The binder covers a patch of the antibiotic biosynthesis monooxygenase from Mycobacterium where a helix runs through a loop into a strand. Every structure and outcome here is a computed prediction; nothing has been measured in an assay.

Target sequence: MPVTVILELKLKPESVPAAREVMGRALQVTRAFDGNLRTDVLVDEDDEAHWIIYELWDTVEHDEAYRAFRAGEGKLTELPPLLAAPPVKTRYITSDI

Starting nanobody: QVQLVESGGGLVQAGDSLRLSCAASGLTSDVLALGWFRQAPGREREFVASILWFDGSTYGTDSVKGRFAISRDNAKNTMYLQMNSLKPEDTAVYYCAAKNISRTGLLTYYWGQGTQVTVSS

Residues are numbered sequentially along each chain, without an antibody scheme. All mutations are in the binder, and each variant is built on and compared with the running best, initially the starting nanobody.

## Variant 1

Problem: L32 in CDR1 rests against target R31. Would L32→D make the binder better?

Solution: Probably not; it looks far worse, and no reliable bound model emerges. Aspartate could pair with arginine in principle, but this spot may need nonpolar contact instead.

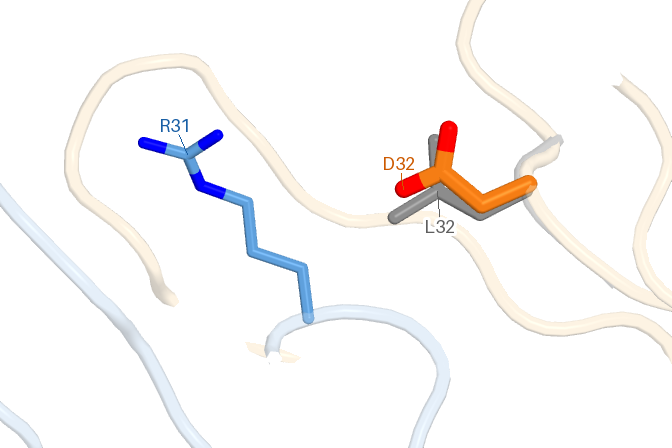
L32→D overlaid on the earlier pose near R31, with the old side chain gray, the new one orange and target residues blue. In every panel, a dashed line is a polar contact in that particular model; the text follows the consensus of the predictions, so the two can differ.

## Variant 2

Problem: F54 in CDR2 lies against target Q28. Is there any binding benefit from F54→W?

Solution: No benefit or harm is predicted. Tryptophan makes no lasting contact, suggesting that the Q28 contact contributes little.

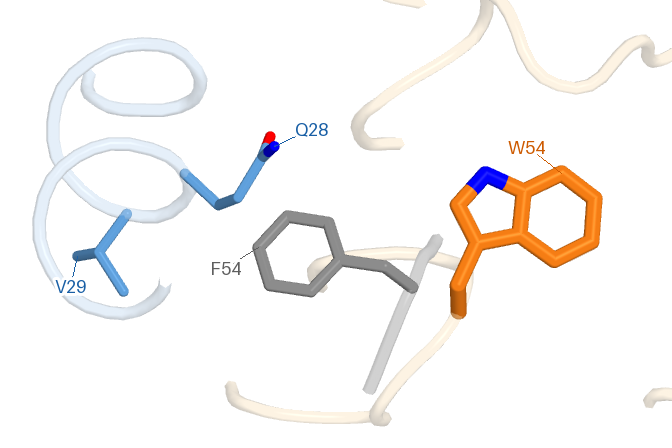
F54→W beside target Q28 and V29.

## Variant 3

Problem: Y59 in CDR2 meets target F69. L107 in CDR3 nestles against target R31, N36, L37 and R38, with a backbone-to-backbone hydrogen bond to L37. Does Y59→K/L107→W damage the interface?

Solution: Yes, predicted binding suffers badly, and the placement becomes uncertain. Lysine may suit F69 poorly, or tryptophan may crowd the strand; the effects cannot be separated.

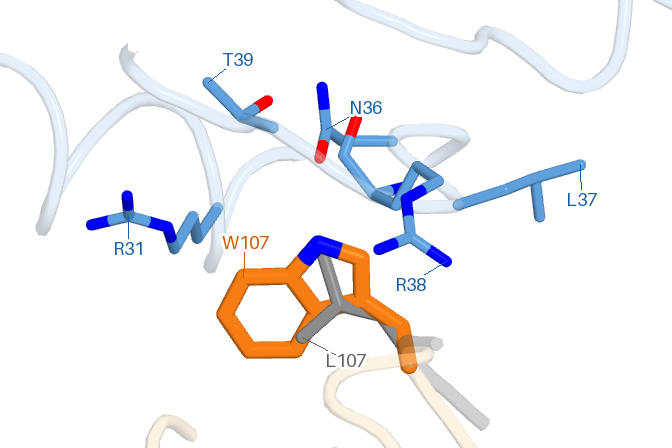
L107→W overlaid on the earlier pose, near target R31 and N36 through T39.

## Variant 4

Problem: G105 in CDR3 only grazes target L37 and R38. How does G105→L look for binding?

Solution: Poor; predicted binding deteriorates sharply, with no dependable pose. Glycine's small size or flexibility may help this loop fit.

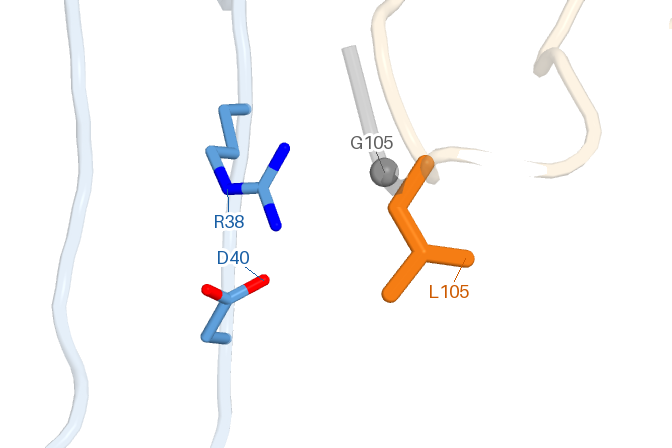
G105→L beside target R38 and D40.

## Variant 5

Problem: L52 in CDR2 covers target V29 and A32, while binder Y59 touches target F69. Does L52→Y/Y59→D hold the target more tightly?

Solution: Seemingly not; its modelled grip loosens greatly, and its position is unresolved. A bulky ring against the helix or a charge beside F69 could each be responsible.

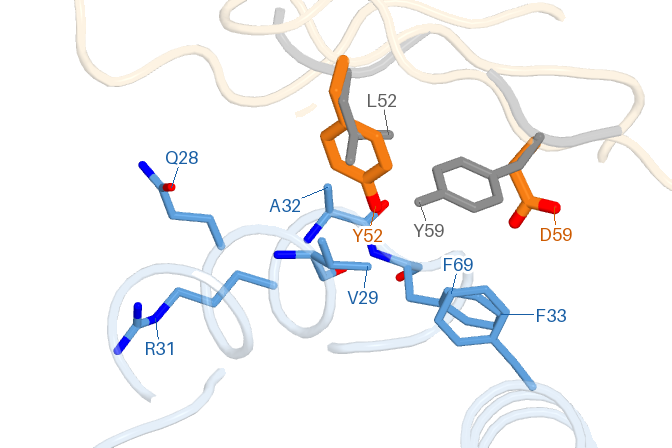
L52→Y/Y59→D overlaid on the earlier pose, near target V29, A32, F33 and F69.

## Variant 6

Problem: L106 in CDR3 brushes target L37 and R38. If L106→W were made, would binding suffer?

Solution: No, predicted binding improves greatly. Tryptophan settles against target L37, R38 and L56, its broad ring probably burying surface that leucine leaves uncovered. This becomes the running best, and W106 is carried forward.

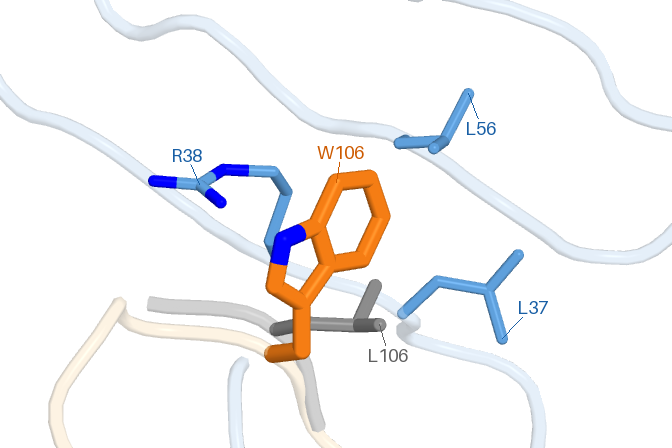
L106→W beside target L37, R38 and L56.

## Variant 7

Problem: Binder Y59 now contacts target F33 and F69, and Y109 in CDR3 hydrogen-bonds to target D34. Would Y59→L/Y109→A make the binder better?

Solution: Probably not; it looks far worse and yields no trustworthy complex. Leucine gives up aromatic contact and alanine cannot form the side-chain hydrogen bond, so either loss may matter.

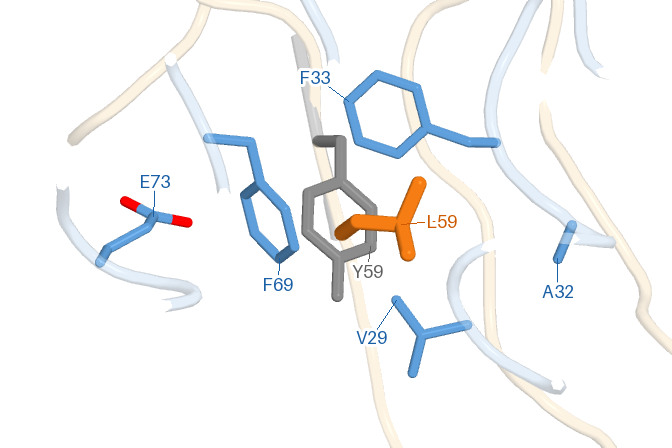
Y59→L near target V29, A32, F33 and F69.

## Variant 8

Problem: Binder L107 still sits against target R31 and N36 through R38. Is there any binding benefit from L107→F?

Solution: None; it is a severe predicted liability, leaving no convincing pose. A rigid ring probably lacks room where the two backbones pair.

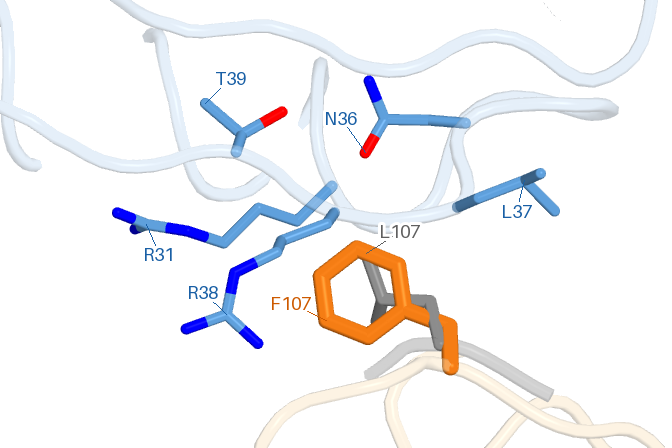
L107→F beside target R31 and N36 through T39.

## Variant 9

Problem: Binder F54 touches target Q28, and binder W106 covers target L37, R38 and L56. Does F54→I/W106→F damage the interface?

Solution: Yes, binding is predicted to suffer. Isoleucine scarcely reaches Q28, and phenylalanine retains only R38. The smaller ring at 106 is a plausible cause, though the paired mutation leaves that unproven.

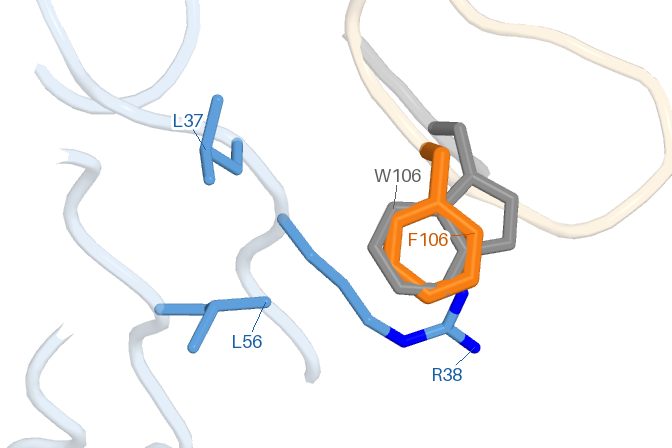
W106→F beside target L37, R38 and L56.

## Variant 10

Problem: Binder L32 now leans on target R31 and A32, while I101 in CDR3 skims R31. How does L32→T/I101→E look for binding?

Solution: Poor; predicted binding deteriorates. Threonine keeps A32 but loses R31, and glutamate hardly meets the arginine. Nonpolar contact seems to be lost without a salt bridge in return, though neither mutation is isolated.

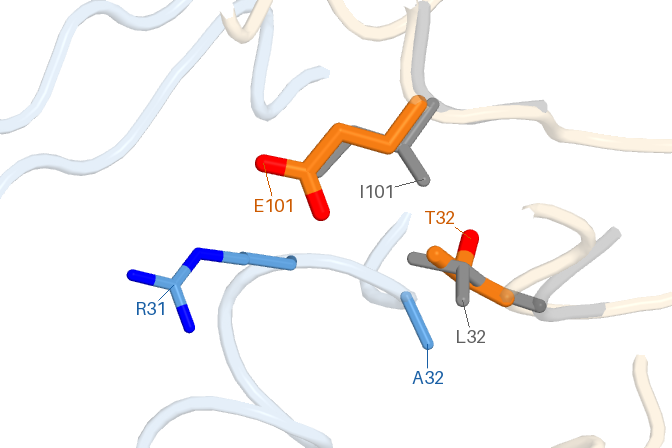
L32→T/I101→E beside target R31 and A32.

## Variant 11

Problem: Binder I101 has only a glancing contact with target R31. Does I101→T hold the target more tightly?

Solution: Seemingly not; its modelled grip loosens greatly. Threonine has no persistent target contact, but losing so faint a touch hardly explains so large a drop.

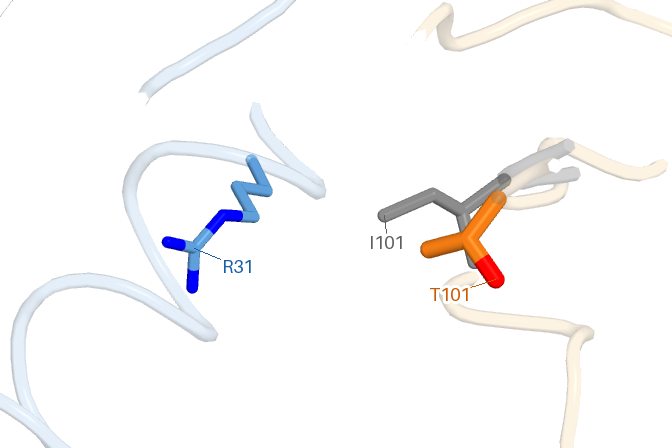
I101→T near target R31.

## Variant 12

Problem: Binder Y59 lies against target F33 and F69, and binder L107 pairs its backbone with target L37. If Y59→F/L107→W were made, would binding suffer?

Solution: Yes, predicted binding suffers heavily, and no pose is well supported. Given the result for L107→F alone, bulk at 107 is the likelier cause, but the lost tyrosine hydroxyl could contribute.

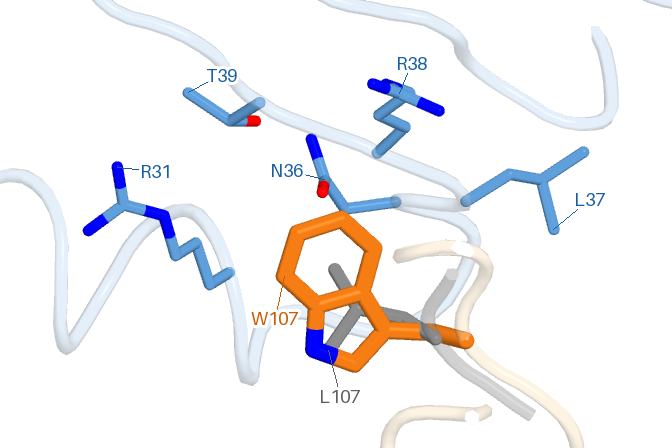
L107→W beside target R31 and N36 through T39.

## Variant 13

Problem: Binder L52 covers target V29 and A32. K99 in CDR3 touches A32 and hydrogen-bonds to the target backbone at R31, F33 and N36. Would L52→V/K99→L make the binder better?

Solution: Probably not; it looks far worse, with no clear bound arrangement. Lysine's ammonium group suits the carbonyls exposed at a helix end, and leucine cannot replace those bonds. That is the likely cost, although the shorter valine may add to it.

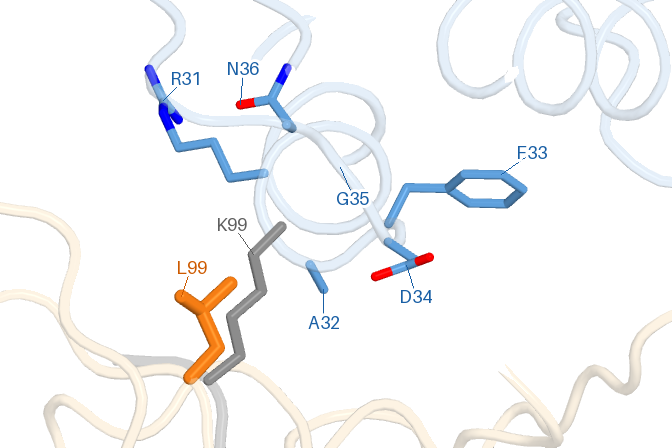
K99→L overlaid on the earlier pose, near target R31 through N36.

## Variant 14

Problem: Binder I101 remains at the fringe of target R31. Is there any binding benefit from I101→L?

Solution: Neither benefit nor harm is predicted. Leucine has no consistent target contact, and framework F37 loses touch with target D34. Since threonine also lets go of R31 yet fares far worse, a larger nonpolar residue at 101 may matter for shaping the binder's own loop.

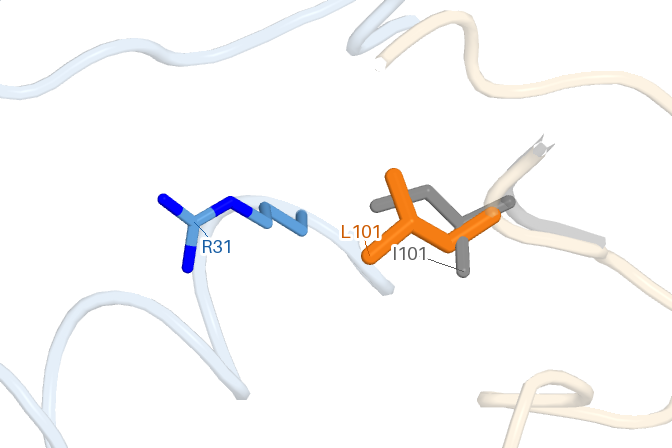
I101→L near target R31.

## Variant 15

Problem: Binder G105, now next to W106, lightly touches target L37 and R38. Does G105→L damage the interface in this setting?

Solution: Yes, predicted binding suffers. Leucine merely skirts target L37, R38 and D40, so it apparently sacrifices glycine's freedom without gaining useful packing.

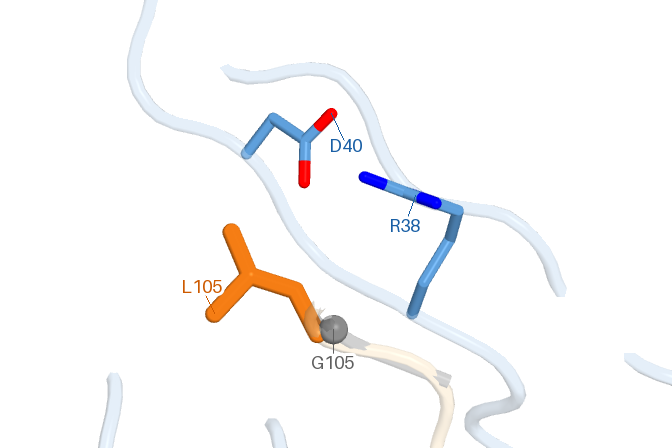
G105→L beside target R38 and D40.

## Variant 16

Problem: Binder L52 rests on target V29 and A32. Binder L107 contacts target R31 and N36 through R38, pairing backbones with L37. How does L52→I/L107→T look for binding?

Solution: Promising: predicted binding improves. Isoleucine keeps both helix contacts. Threonine stops packing against R31, N36 and R38, but keeps the L37 contact and backbone pairing and adds hydrogen bonds to the backbone of N36 and L37. A small hydroxyl side chain plausibly suits this strand edge, though the credit belongs to the pair. Both mutations enter the running best.

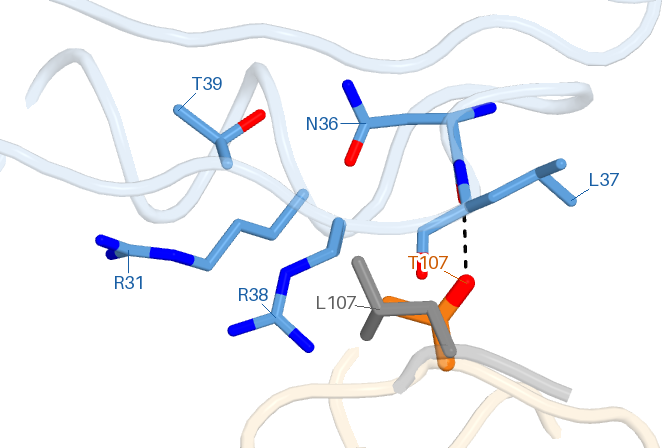
L107→T beside target R31 and N36 through T39.

## Variant 17

Problem: T104 in CDR3 hydrogen-bonds through its backbone to target R38. Does T104→D hold the target more tightly?

Solution: Seemingly not; its modelled grip stays similar. Aspartate keeps the same bond and adds no salt bridge, so the side chain probably matters little. T104 stays.

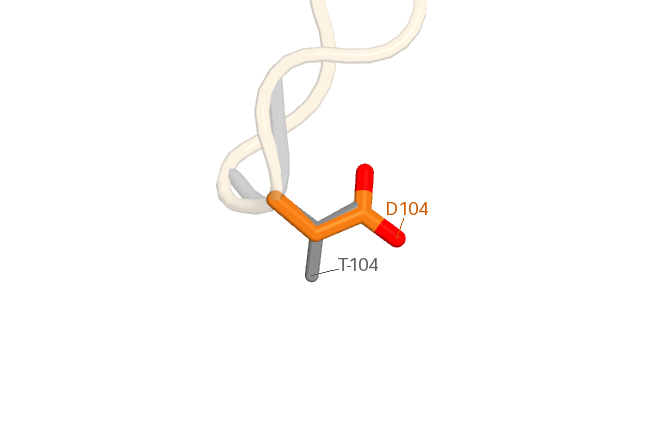
T104→D in close-up, with no target residue near enough to be drawn.

## The resulting design

The overall best is variant 16, carrying L52→I/L106→W/L107→T. Its interface is confidently modelled, and its predicted binding is far better than that of the starting nanobody.

Final sequence: QVQLVESGGGLVQAGDSLRLSCAASGLTSDVLALGWFRQAPGREREFVASIIWFDGSTYGTDSVKGRFAISRDNAKNTMYLQMNSLKPEDTAVYYCAAKNISRTGWTTYYWGQGTQVTVSS

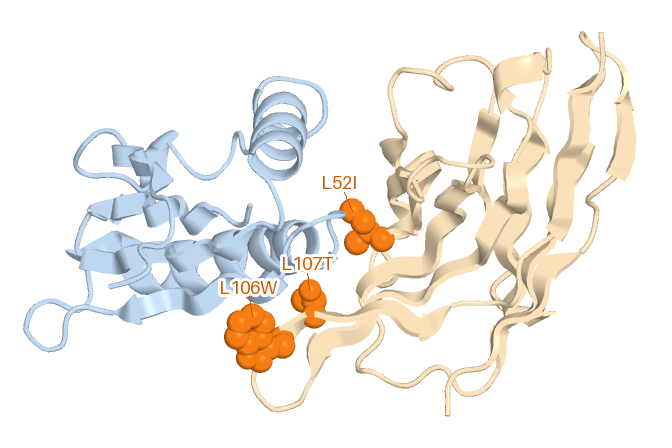
The whole final complex, with the target pale blue, the binder pale orange and side chains that differ from the start as orange spheres.

## What this target wants

Along the target's strands, the predictions favor a broad aromatic at binder 106, with tryptophan spanning L37, R38 and L56. Beside it they favor a compact residue at 107, such as threonine, that can hydrogen-bond to the backbone of N36 and L37. Glycine is preferred at 105, while 104 accepts threonine or aspartate.

At the target's helix and loop, the best model uses aliphatic L32 against R31 and A32, I52 against V29 and A32, and K99 to bond with backbone carbonyls. Binder Y59 touches target F33 and bonds to the backbone of D34, a residue also met by binder Y109 and framework F37 and F47. Support for positions 52, 59, 99 and 109 comes only from paired mutations and modelled contacts. Position 54 tolerates phenylalanine or tryptophan, and 101 takes isoleucine or leucine.

The predictions argue against aromatic rings at 107, leucine at 105, threonine at 101 and aspartate at 32. None of the acidic residues placed near the target's arginines brings a predicted gain.